Researcher: The target is a PAS domain-containing protein from Nitrobacteraceae, possibly just one domain of it. How does the starting design, a 69-residue minibinder, sit on it?

Target: MIAGRPISEICRELAVSAEISHQSILAQLLRMASLEAARTGTRHQDDASIRDRLVGTWDWDIANDRVYADSKFARLFGVNADLASQGTPLQDWLDAIHPDDIDDVAADISRSLTTGQVFSREYRVVSHGDIHWVYARGKCTLDSSGKAVRFPGAIVDITREKIEDYNLSIAPT

Starting design: MSRAEELHMRLVAIYFRYKNMPKEERKARLDELRRESSAVFEELAKEGTMLAKALGIIMRALLERLMRR

A model of the two together, with the target as the first chain:
């Protein structure tokens, strides 16, 4: 709570302001923080943990098929960090997605491209033999002619939340 | 529905038809998979739109991943 208001509401309002000002990556980061705060429910003392779990951002340059990502994001997906900063093909990132999730993730990315709707999805990434749960949110951006040219977004590692939820679901009673 | 979306749906149909085959049958028919999808990718490339390019990149990534399995 800040000034008696839930963090999720404040982040959502800031995301709208960022969208009006054409700051798409900032808007997606704020939308992600809002949703994560709402998912943790009534424990507003966990707001710092949300910021600590913001892994990073991506930006897909569709014309050149290059995805730019920060080094933390690249390591999560098992992509070389230097190549990620210079841009790598989308295929390198989709290849890291868990086999049971890839079809739905690809379909949601395609739907976002065709409809302009926000891409928002939890899925698993397989990296170095480990499974990481992620929450990703993005929206394509338009050039001056109104055509999609980039697809920026943000990602949060939610593995701890998934492990905690699983442990609660199987706890002996 | 745009032409790019129609061609995308054809690629999706090809992808799932081969994904739903038994693995050994799919491996035996990889040349057929490549031929069918290549024809559709060529039509999709003719659209010249950024949407068509983006959908093509996604579907090529899925098909390449499927063929490596």
């Amino acid at each position: 709570m800040i000034a008696g208001r839930p963090i999720s509401e404040i982040c959502r309002e800031l995301a709208v302001s960022a969208e009006i000002s054409h700051q798409s990556i900032l808007a997606q980061l704020l939308r992600m923080a809002s949703l994560e705060a709402a998912r943790t429910g009534t424990r507003h003392q966990d707001d710092a943990s949300i910021r600590d779990r913001l892994v990073g951002t991506w930006d897909w340059d569709i014309a050149n098929d290059r995805v730019y990502a920060d080094s933390k994001f690249a390591r999560l997906f098992g992509v070389n960090a230097d190549l990620a900063s210079q841009g790598t093909p989308l295929q390198d990132w989709l290849d890291a997605i868990h086999p049971d999730d890839i079809d739905d993730v690809a379909a949601d990315i395609s739907r976002s491209l065709t409809t302009g709707q926000v891409f928002s999805r939890e899925y698993r990434v397989v990296s170095h033999g480990d499974i990481h749960w992620v929450y990703a949110r993005g929206k394509c951006t338009l050039d001056s002619s109104g055509k999609a040219v980039r697809f920026p977004g943000a990602i949060v590692d939610i593995t701890r939340e998934k492990i905690e939820d699983y442990n609660l679901s199987i706890a002996p009673t | 529905m745009s032409r790019a979306e129609e061609l995308h749906m054809r690629l999706v149909a090809i992808y799932f038809r081969y994904k739903n085959m038994p693995k050994e049958e799919r491996k035996a028919r990889l040349d057929e998979l490549r031929r069918e999808s290549s024809a559709v990718f060529e039509e999709l490339a003719k659209e010249g739109t950024m949407l068509a390019k983006a959908l093509g990149i996604i579907m090529r990534a899925l098909l390449e991943r499927l063929m490596r399995r």

Modeller: All structures and binding outcomes here come from computation, not measurement. The binder's third helix lies across a largely hydrophobic patch that includes target W60, I62, L90, I109 and L113, and its R68 forms a salt bridge with target D95. From the first helix, Y15 and K19 reach target D103.

Researcher: With that as the baseline, what does E5R+A61R do? Binder E5 rests on target T114, and A61 on Q91.

Modeller: The variant is far less likely to bind, by the model, and has no reliable placement. Arginine may be too large for the alanine's space, but the charge reversal at position 5 could also matter.

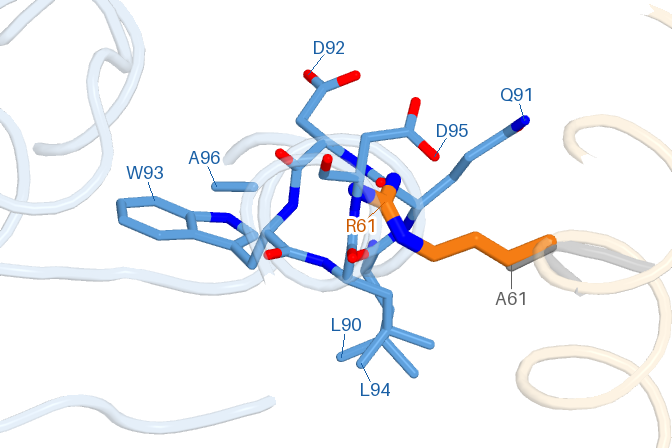
Binder edit A61R near target Q91 and L94, overlaid on the baseline pose, with the old side chain gray, the new one orange and target residues blue. The close-ups each come from a single predicted structure, whose polar contacts are dashed; the discussion ignores those that don't recur across predictions.

Researcher: And L51Y+L62M+R65F? Binder L51 touches target L113, and L62 touches I102 and A106. R65 lies against I102 and hydrogen-bonds to the backbone of target L94 and I97.

Modeller: Predicted binding becomes much less likely, with no clear pose. Phenylalanine cannot make arginine's hydrogen bonds, though either leucine replacement might also disturb the packing.

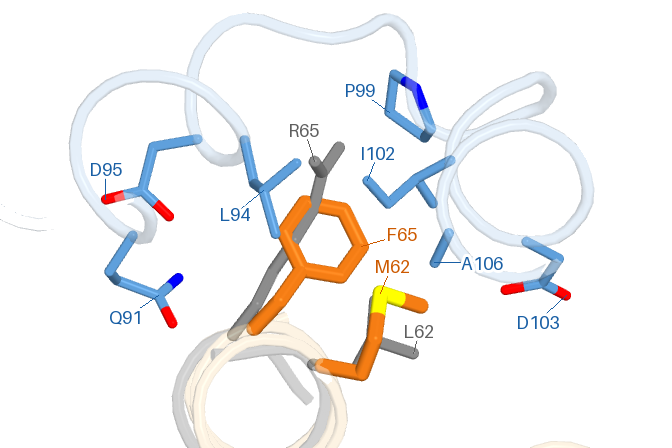
R65F+L62M near target L94, I102 and A106.

Researcher: What about A61E+R65K, at the alanine by target Q91 and that backbone-binding arginine?

Modeller: The model finds it far less likely to bind and cannot place it firmly. Lysine keeps the charge but lacks arginine's branched set of hydrogen-bond donors, while glutamate adds a negative charge near target D95. Either could be responsible.

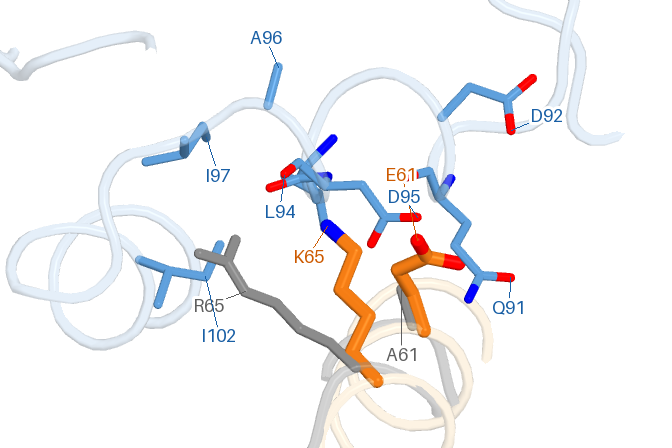
R65K+A61E near target Q91, L94 and D95, overlaid on the baseline pose.

Researcher: Next is A54K+E64L. Binder A54 nestles against target W60, I62 and L113, while E64 only grazes Q91.

Modeller: This variant is much less likely to bind, by the model, and its position is uncertain. I suspect the long, charged lysine among hydrophobic residues, although E64L comes with it.

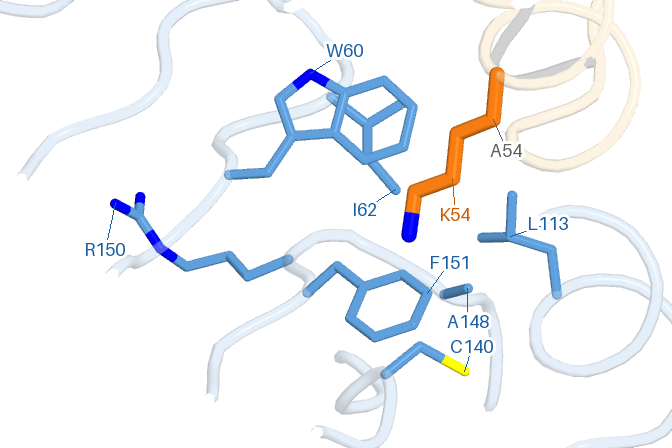
A54K near target W60, I62 and L113, overlaid on the baseline pose.

Researcher: How does M50P fare? The methionine covers target I62, A63 and A148.

Modeller: It is about as likely to bind as the baseline, by the model, and is not kept. Proline trades those contacts for one with target K147. The methionine's packing seems dispensable, and a site near the start of a helix can often accept proline.

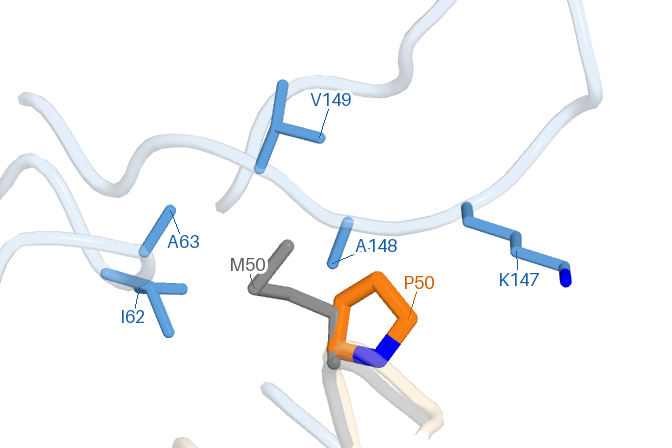
M50P near target I62, A63 and K147.

Researcher: What of A54L, replacing the alanine against target W60, I62 and L113?

Modeller: Binding is far less likely in the prediction, and no dependable pose emerges. Leucine is hydrophobic, so size is the probable difficulty. That would fit the lysine result too: the helix appears to sit too close here for a large side chain.

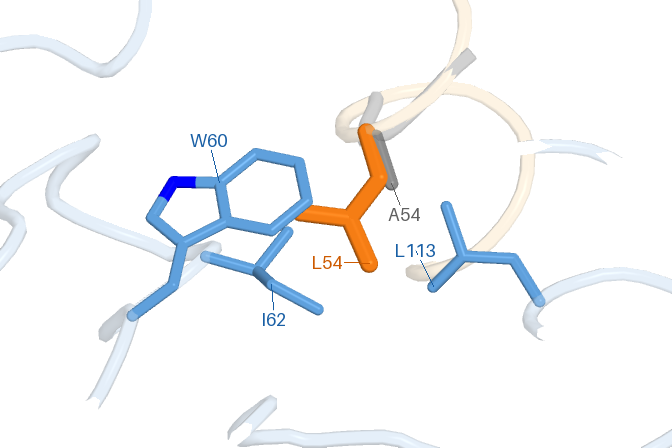
A54L near target W60, I62 and L113, overlaid on the baseline pose.

Researcher: And I58Q? That isoleucine lies on target W60 and I109.

Modeller: By the model, it is much less likely to bind, with the docking unresolved. Burying a polar amide against these greasy side chains probably costs its hydrogen bonds to water without replacing them.

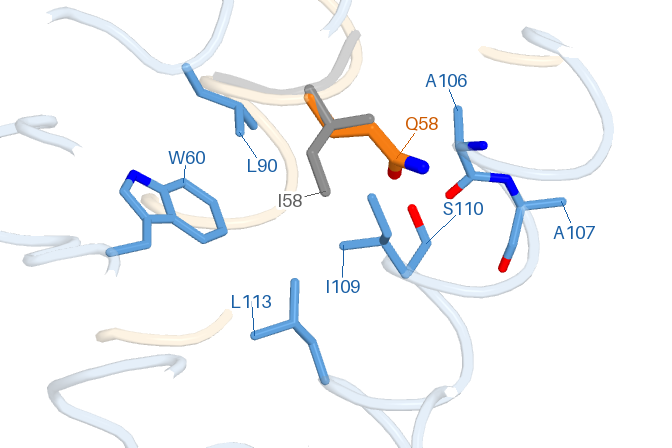
I58Q near target W60 and I109, overlaid on the baseline pose.

Researcher: Its neighbour I57 touches target W60, D65 and L90. What happens with I57A?

Modeller: The variant is far less likely to bind, by the model, and finds no convincing position. Alanine suits a helix well, so the likelier cause is the hydrophobic packing lost with the larger side chain.

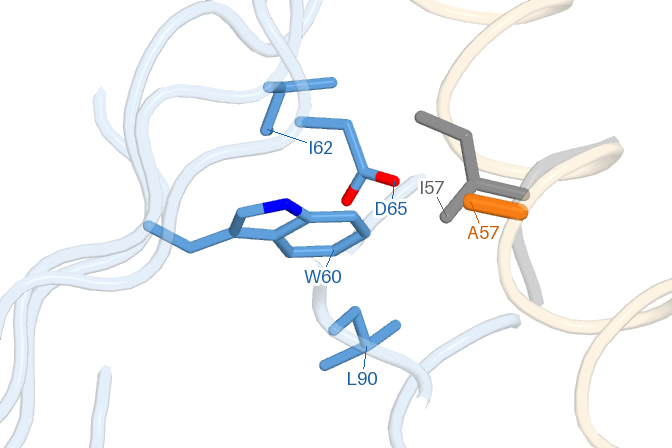
I57A near target W60, D65 and L90.

Researcher: Now K53I+R65K. Binder K53 rests on target A63 and hydrogen-bonds to its backbone, as R65 does to the backbone of L94 and I97.

Modeller: The model rates it less likely to bind and leaves its pose in doubt. Isoleucine's side chain cannot donate a hydrogen bond, and lysine may replace arginine poorly, but their effects cannot be separated.

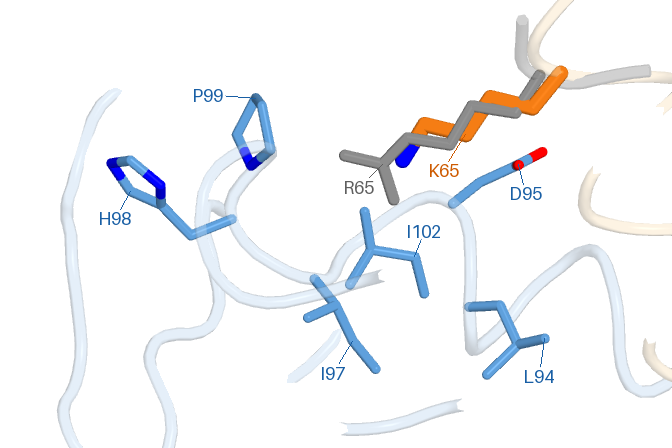
R65K near target L94, I97 and I102.

Researcher: What does F16N do? The phenylalanine, in the first helix, leans on target D103.

Modeller: It is far more likely to bind, by the model, and becomes the baseline. Asparagine makes no lasting target contact, so the gain may come from removing something unfavorable. A bulky nonpolar ring is a poor neighbour for a carboxylate that prefers water or polar partners such as binder Y15 and K19.

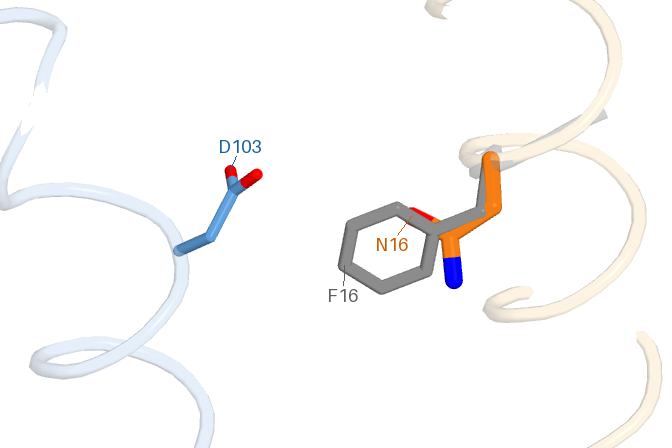
F16N beside target D103.

Researcher: On that baseline, how about M50Y+A54L+R65D? Binder M50 now touches target I62 and A63, A54 meets W60, I62 and L113, and R65 holds the backbone of L94 and I97.

Modeller: The computed result is a variant much less likely to bind, without a trustworthy pose. A54L was already damaging alone, and aspartate cannot donate arginine's hydrogen bonds. This says little about the tyrosine.

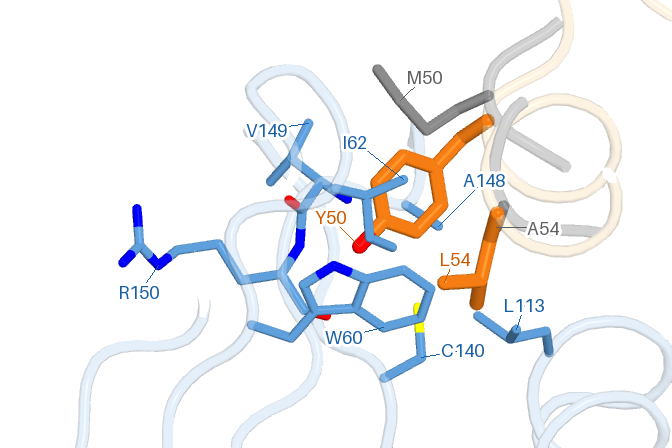
M50Y+A54L near target W60, I62 and A148, overlaid on the baseline pose.

Researcher: And A61I+E64Y+R65K? Binder A61 sits on target Q91, E64 brushes it, and R65 bonds to the backbone of L94 and I97.

Modeller: By the model, this is far less likely to bind, and its placement is unclear. Larger residues may crowd target Q91, or lysine may weaken the backbone bonds. Every variant changing position 61 or 65 so far has lost ground, but always with other edits present.

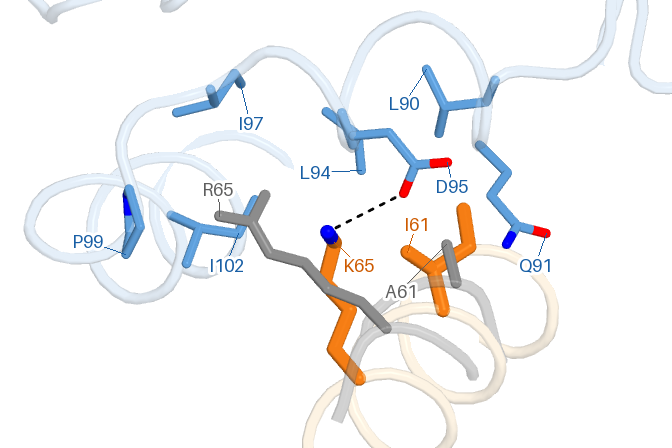
R65K+A61I near target Q91, L94 and I97.

Researcher: What about M50Q+M67E? Binder M50 touches target I62 and A63, while M67 has no regular target contact.

Modeller: This one is more likely to bind, by the model, so both edits enter the baseline. Q50 touches only target A63, E67 stays off the target, and binder E64 gains a hydrogen bond to target Q91. That bond may help, though I cannot credit either edit individually.

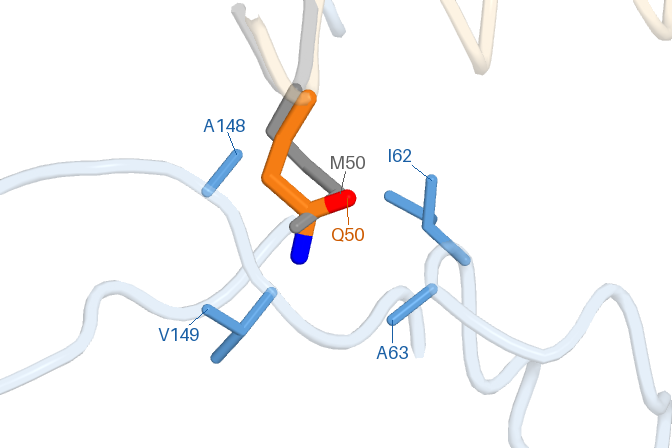
M50Q near target I62 and A63.

Researcher: Then Q50M+R69Q? Binder Q50 rests on target A63, and R69, at the chain's end, makes no persistent target contact.

Modeller: The prediction makes it much less likely to bind. Methionine regains target I62 alongside A63, and Q69 remains unengaged, so the contacts don't explain the drop. Losing a positive charge near an acidic part of the target is one possibility.

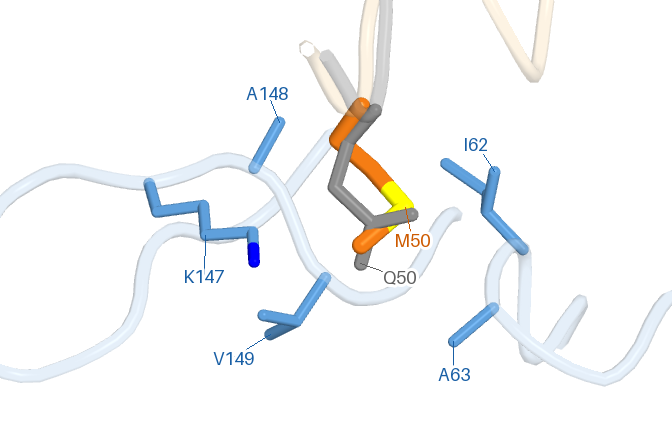
Q50M near target I62, A63 and A148.

Researcher: And H8K+Q50M+E67M? Binder H8 skims target S110, Q50 touches A63, and E67 has no stable target contact.

Modeller: It is more likely to bind, by the model, and becomes the baseline. K8 still only skims target S110, M50 regains I62, M67 stays clear, and binder E64 loses its bond to target Q91. Two edits are reversions, leaving H8K as the only difference from the F16N baseline, which this design also outranks. So the lysine appears helpful, perhaps through its charge, although its contacts don't show why.

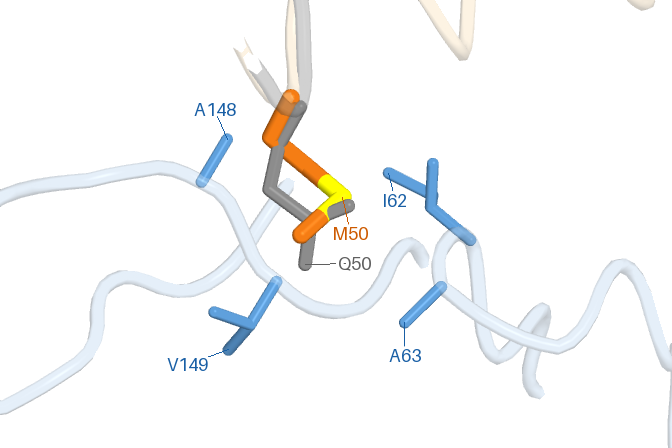
Q50M near target I62, A63 and V149.

Researcher: Which design is best overall?

Modeller: That one, carrying H8K+F16N. By the model, it is far more likely to bind than the start, with a confidently predicted interface.

Final design: MSRAEELKMRLVAIYNRYKNMPKEERKARLDELRRESSAVFEELAKEGTMLAKALGIIMRALLERLMRR

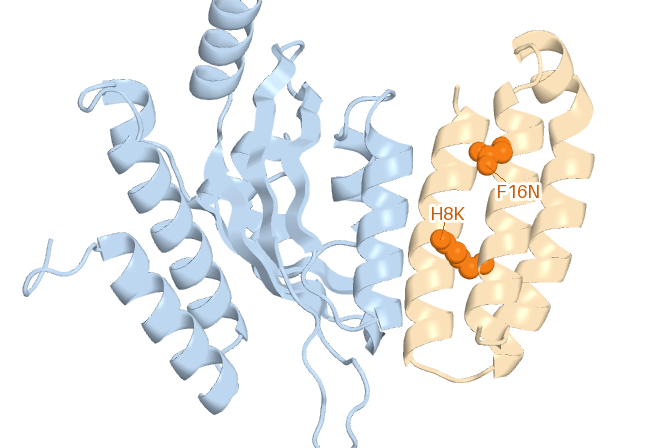
The whole final complex, with the target pale blue, the binder pale orange and the side chains changed by H8K+F16N as orange spheres.

Researcher: What does this target want from a binder?

Modeller: The predictions favor a helix fitted closely over target W60, with a small residue at binder position 54 and substantial hydrophobic ones at 57 and 58. Binder L51, L55 and L62 extend that packing, and position 50 is more tolerant.

Around this core, the best design keeps K53 and R65 bonded to the target's backbone, R68 paired with target D95, and Y15 and K19 on target D103. Keeping K53, R65 and the small A61 looks prudent, though none was changed alone. The predictions also favor a small polar residue at binder position 16 and lysine at 8. They argue against bulk at 54, a trimmed side chain at 57, a polar one at 58, and a phenylalanine pressed against target D103.